# Designing a minibinder against Spiroplasma RecU

The target is the Holliday junction resolvase RecU from Spiroplasma: MHLPNNRGMFLETLLNYTIQKYFDHNIGLFFKRVVNIIPLEKNQHIITKSYFKEKTGCDYYGLYQGHYIEFEAKETNQQKFNLNNIKAHQLKQLALVKKHHGISFIIIYFHYYDRYFILSYQKLTEWIKLIPTKQIPVSFFEENGYELFLTLPNFLDFKPVLNQLINCI

The starting design is an 81-residue minibinder: MPRTERETELGKFLFRLLVSLDNGEVDEDEGLEALDDFARENGYSAEEVEDVARDYFPGTDEAVRQLQAVVRRFAREARAR

Predicted starting complex, target first:
């Protein structure tokens, strides 16, 4: 019996293990953004009614060698990445991080190719400005991004790409 | 394949198994069958599987506990053969 492809949550679970390894070995301090709630009613130590605060920011953020890092992680089953999978508030956040001299990017997992890429916010905006289609082919990630590889002990080790992005500031 | 690459391929499989168990895509019996097939097809010993699972998947959360339960059953059955 062979395992299924784990569609939908594979990259997020993988990154959570990677950032835990970075924490455990003092490589960098990264977090998955939590959903904020506003409590309306409590009974002792239990919230009995609440609502979700409007989401801001990308799913992952951290501090690496004094640099603020923020990124979004996306997966696709298609041969091209659909820009509509990135929400408007996420694009705005990536832009703000870059404006404030942080490092902002997306990580994409293409299930069809079994390949992982980082694409900087700057390179993403070059596509948005110059190319009318919202379907980004894997070749753009190959030519303009950084490929990541699953390896031990850090799983999806993106530290080397952070070092390169820092050098480009 | 160098030893590090061999451990990496095993680690990739165990990670996919962890996700499959956690997402309910396979149960423990299906997971055990998949692990047994993978280990046999690629020549991994019970000790190798136990070592990678212990070293790279530590913790007490439910997903890790499910993975470790499958690995323990695998190793027990492999040693009984």

The site comprises the target's N-terminal arm (M1 to R7), a helical face bearing F10, T13, L14, Y17 and K21, the strand residues Y109, D114 and Y116, and a loop running from L150 to F155. Binder helix 1 crosses the helical face, helix 2 meets the arm, and the end of helix 3 lies against the loop.

All structures and binding effects described here are model predictions, not experimental findings. Each mutant is made from the current lead, the best design so far, and compared with it.

## The N-terminal arm and the helical face

In silico, A34H with D61E should lower affinity for the target. In the lead, binder A34 sits against target L3, while D61 only grazes target Y17. The mutant cannot be placed reliably. Histidine may crowd L3, but the two effects cannot be separated.

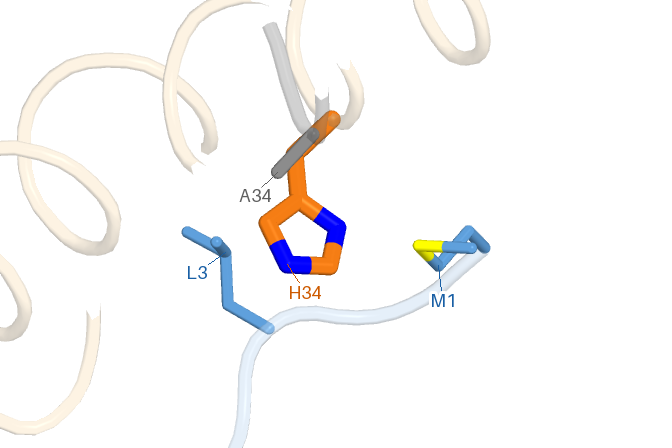
A34H near target M1 and L3, with the old side chain in gray, the new one in orange and target residues in blue. Dashes in these pictures mark polar contacts in a single prediction; only those that persist from model to model count as bonds in the text.

Grafting F15K and A34N onto the current lead greatly loosens its predicted grip. Binder F15, on helix 1, nestles among target F10, T13, L14, Y17 and F155. No dependable bound structure emerges for the mutant. Burying a charge in this largely hydrophobic patch is probably costly, though asparagine beside target L3 may contribute.

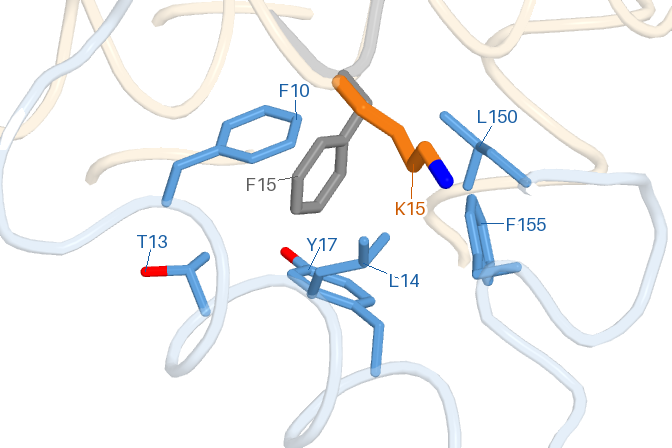
F15K, with the mutant laid onto the earlier design's pose, among target F10, T13, L14, Y17, L150 and F155.

The predicted affinity conferred by D37K and E41N roughly equals that of the current lead. On helix 2, D37 hydrogen-bonds to the backbone of target M1, which K37 only brushes. E41 skims target H2, and N41 finds no lasting partner. These peripheral contacts seem to count for little.

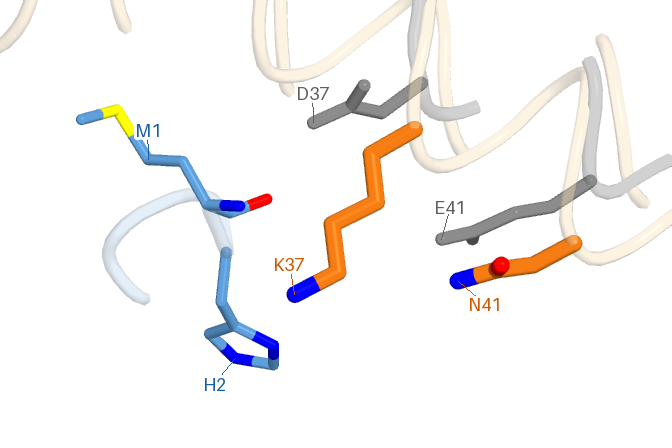
D37K and E41N beside target M1 and H2.

In silico, the affinity of the E7A, S20T mutant is on par with the current lead. Binder position 7 stays at the fringe of target L152 with either side chain. Further along helix 1, the hydrogen bond from S20 to target N6 gives way to packing of T20 against target P4, apparently an even trade.

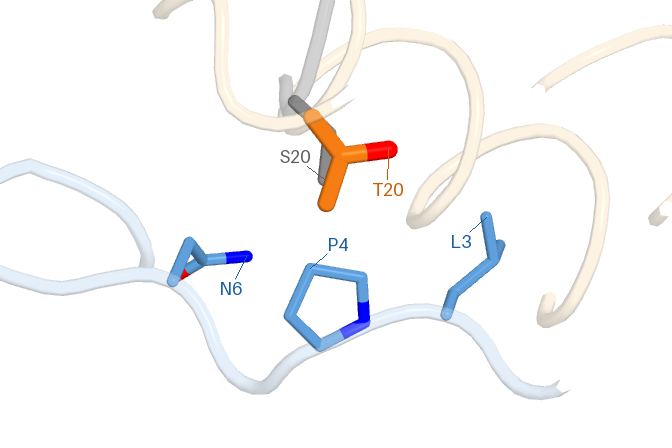
S20T near target L3, P4 and N6.

## The flanks and center of the interface

In silico, Y56F with D61V should weaken binding. Binder Y56, on helix 3, rests against target L152 and P153, and D61 lies in the following loop, near target Y17. Both substitutions remove polar groups, but the mutant's placement is too uncertain to show which loss matters.

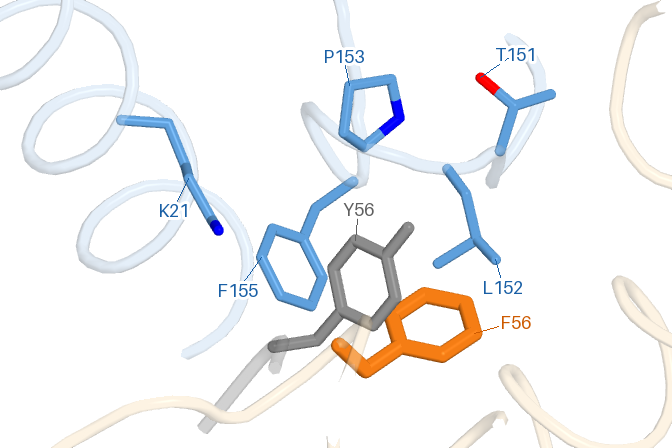
Y56F near target K21, T151, L152, P153 and F155.

Adding E7Q and R16W to the current lead sharply loosens its modelled grip, and no trustworthy complex results. Binder E7 is marginal to the interface, whereas R16 lies against target F10. Since position 7 tolerated alanine, the bulky, uncharged tryptophan is the likelier cause, though it is not tested alone.

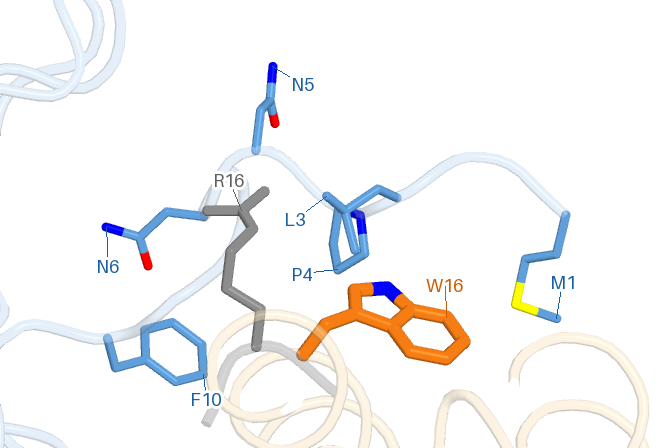
R16W near target M1, L3, P4, N5, N6 and F10.

The computed affinity conferred by T8H and A34M trails that of the current lead. Binder T8 contacts target T151, and A34 contacts target L3; where their replacements sit is unresolved. Histidine, asparagine and methionine at position 34 have all accompanied losses. This suggests limited room there, although each came with another substitution.

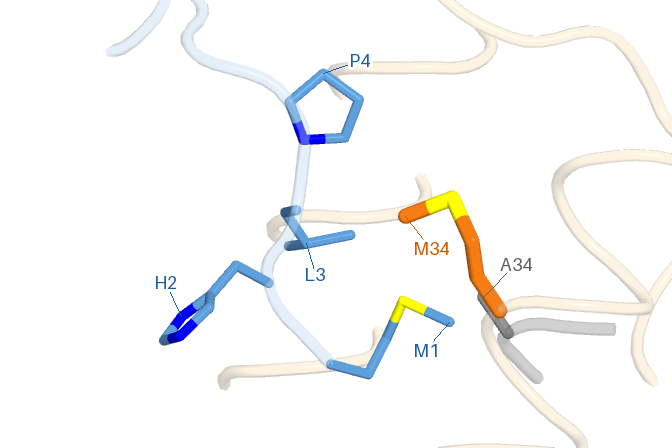
A34M beside target M1, H2, L3 and P4.

In silico, the F13V mutant's affinity is about level with the current lead. The smaller side chain on helix 1 packs against target M1 instead of L3. Binder E30 and E33 lose their contacts with M1, and T8 loses target T151. The arm may be flexible enough to accept either arrangement. The starting design remains the lead.

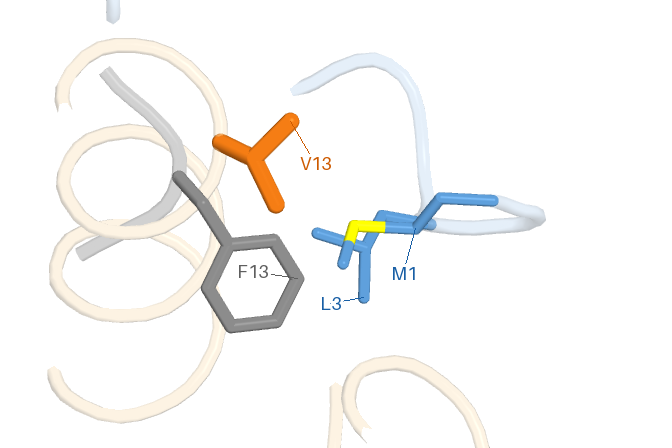
F13V beside target M1 and L3.

## The loops around L152 and N6

In silico, R3P should raise affinity greatly. R3, in the binder's N-terminal loop, has no persistent partner, whereas P3 packs against target L152. Elsewhere, binder D61 gains a hydrogen bond to target Y17, and V64 settles against the same ring. Proline offers a nonpolar surface and restricts the backbone, so it plausibly both covers the leucine and steadies the pose. This mutant becomes the current lead.

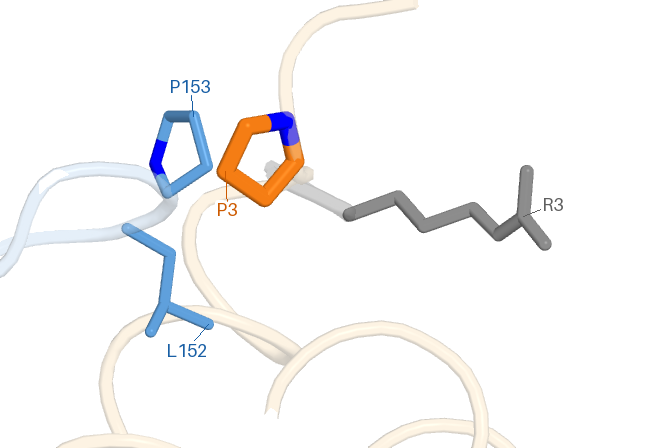
R3P, with the old binder laid onto the new pose, beside target L152 and P153.

Grafting E25L and E30Y onto the current lead loosens its predicted grip. Binder E25, in the loop after helix 1, packs against target P4 and hydrogen-bonds to N6. L25 merely touches N6, and binder S20 also loses its bond to that asparagine. On helix 2, Y30 keeps the contact with target M1 and adds a hydrogen bond to the H2 backbone. That gain apparently fails to offset the polar contacts lost at N6.

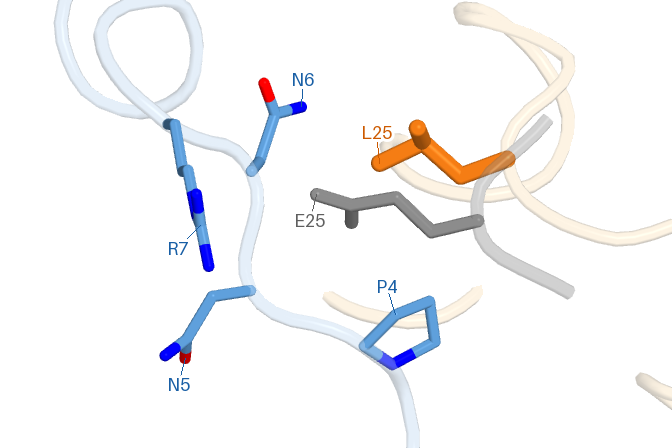
E25L near target P4, N5, N6 and R7.

The expected affinity conferred by R16L and E25R falls far below that of the current lead. In this lead, binder R16 packs against target F10, hydrogen-bonds to Y109 and forms a salt bridge with D114. L16 trades all of this for contact with target L3. R25 retains target P4 and bonds to the N5 backbone, but brings positive charge close to target R7. Binder T8 also loses target T151, and V19 and S20 lose target N6. The broken salt bridge and the repulsion are both plausible causes.

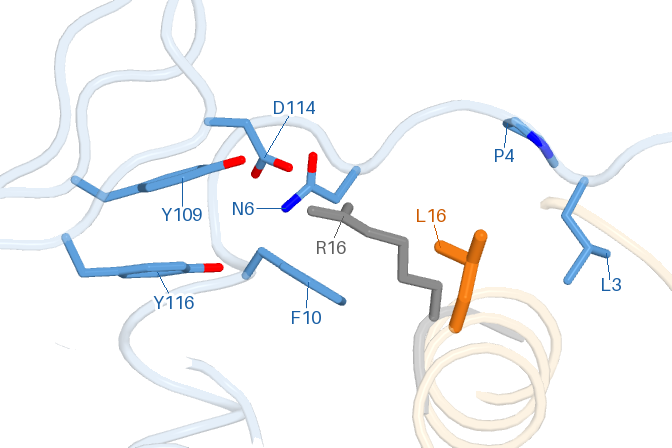
R16L near target L3, P4, N6, F10, Y109, D114 and Y116.

In silico, the T8Q mutant's affinity improves over the current lead. Threonine, early in helix 1, reaches only target T151. Glutamine keeps that contact, extends to target L152 and hydrogen-bonds to its backbone. A long, flexible side chain ending in an amide seems well suited to this loop's exposed main chain. T8Q joins R3P in the lead.

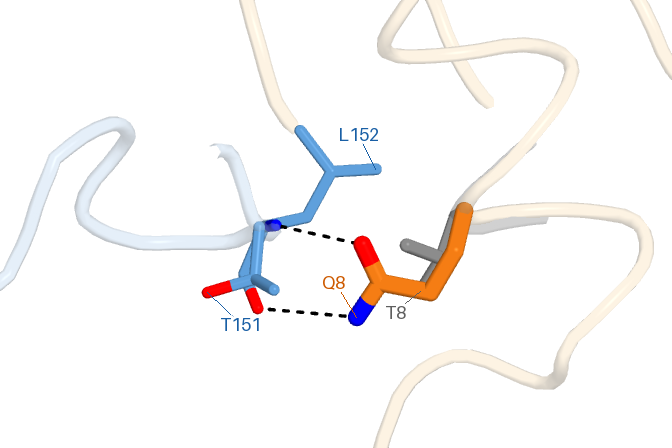
T8Q beside target T151 and L152.

## Y17 and the middle of helix 1

In silico, D61Q should reduce affinity. Binder D61 hydrogen-bonds to target Y17, whereas Q61 only skirts target Y17 and Q20. Other contacts shift: binder D22 bonds to Y17, the Y56 backbone bonds to target K21, and F15 gains target L150 but loses T13, while K12 loses L150. The short carboxylate appears to suit this spot, consistent with the earlier paired mutants carrying glutamate or valine.

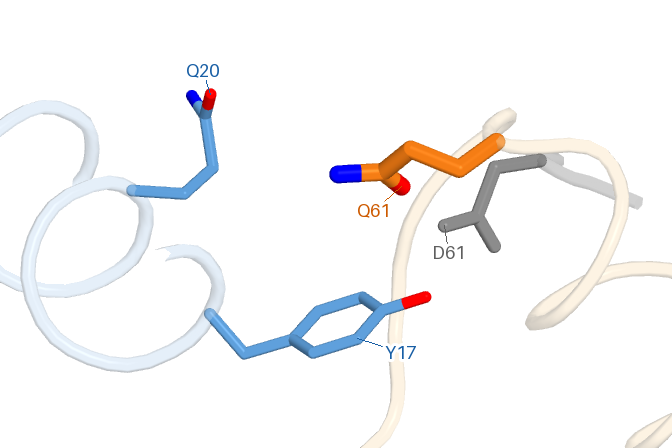
D61Q near target Y17 and Q20.

Grafting F15I and S20H onto the current lead greatly improves its predicted grip. I15 gives up the phenylalanine's contacts with the helical face and packs against target L150 and F155. H20 keeps serine's hydrogen bond to target N6, adds one to the P4 backbone, and packs against L3, P4 and N6.

Neighboring binder residues adjust: L18 gains target F155, V19 gains L14 while leaving N6, and D22 gains T13. Binder R16 loses its bond to target Y109, and E25 leaves target P4. A smaller hydrophobe may let the helix sit closer while histidine holds the arm, but neither can be credited alone. Both substitutions are carried forward.

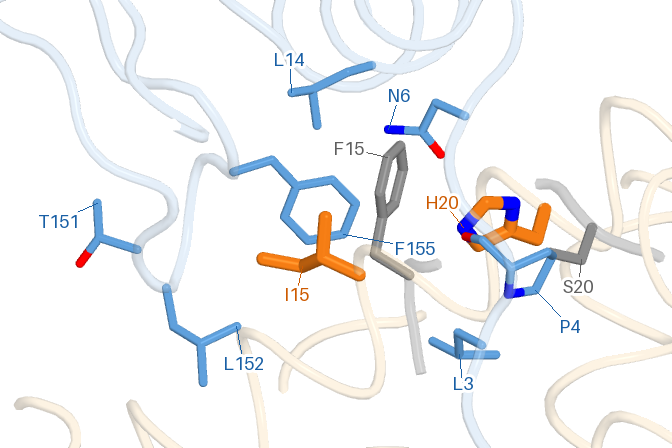
F15I and S20H among target L3, P4, N6, L14, T151, L152 and F155.

The modelled affinity conferred by L17F about matches that of the current lead. Binder L17 packs against target L3, which F17 hardly reaches, and binder H20 loses its bond to target N6. The contacts do not explain why these losses cost so little. Leucine is retained.

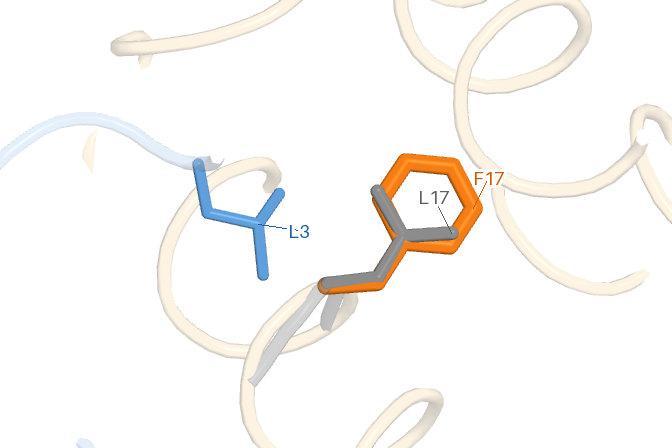
L17F beside target L3.

In silico, the V19Y mutant's affinity declines steeply relative to the current lead. Binder V19 fits against target F10, T13 and L14. Y19 keeps F10 and T13, leaves L14, and reaches target N6 and the R7 backbone, to which it hydrogen-bonds. Meanwhile, binder H20 no longer packs against N6, and D22 loses both its contact with target T13 and its bond to Y17. The large ring probably pushes its neighbors away from their partners, so valine stays.

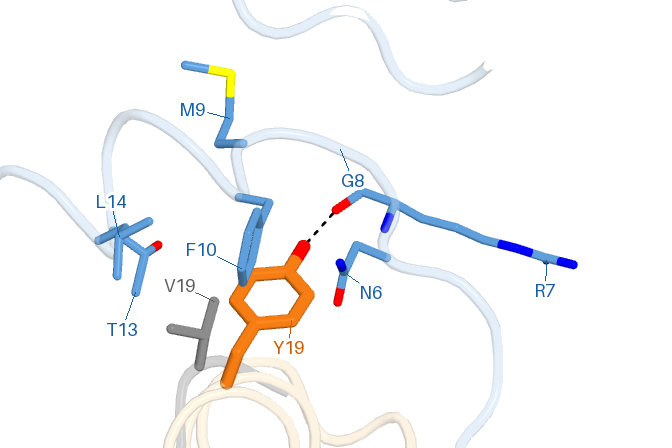
V19Y among target N6, R7, G8, M9, F10, T13 and L14.

## What the target asks of a binder

The best design carries R3P, T8Q, F15I and S20H. It is predicted to bind far better than the starting design, with a confidently modelled interface: MPPTEREQELGKFLIRLLVHLDNGEVDEDEGLEALDDFARENGYSAEEVEDVARDYFPGTDEAVRQLQAVVRRFAREARAR

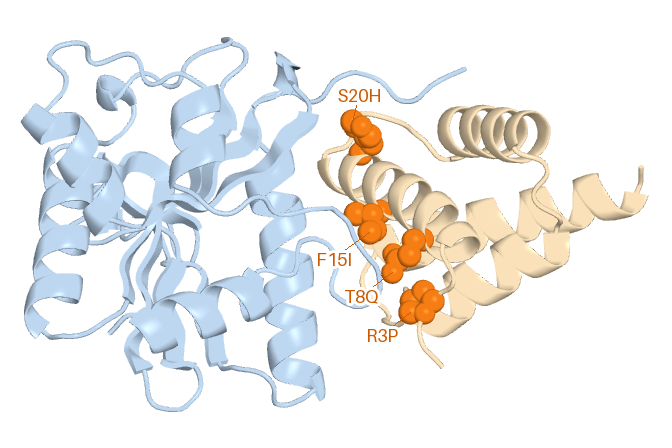
The final complex, with the target in pale blue, the binder in pale orange and side chains that differ from the start as orange spheres.

The predictions favor an interface carried by binder helix 1, with compact hydrophobic residues at its center: I15 against target L150 and F155, and V19 against target F10, T13 and L14. At the target's loop, they favor a proline at binder position 3 to cover L152 and a glutamine at position 8 to reach its backbone. At the arm, they favor a histidine at position 20, modelled together with I15, that both packs and hydrogen-bonds around target P4 and N6. Binder R16, paired with target D114, and D61, bonded to target Y17, appear worth keeping. Binder positions 13, 17, 37 and 41 tolerate the replacements tried.

The predictions argue against a bulky ring at binder position 19 and glutamine at 61. Less certainly, since the evidence comes from paired substitutions, they disfavor charge at 15, hydrophobic replacements at 16, larger residues at 34, and loss of the acid at 25, especially for a positive charge near target R7.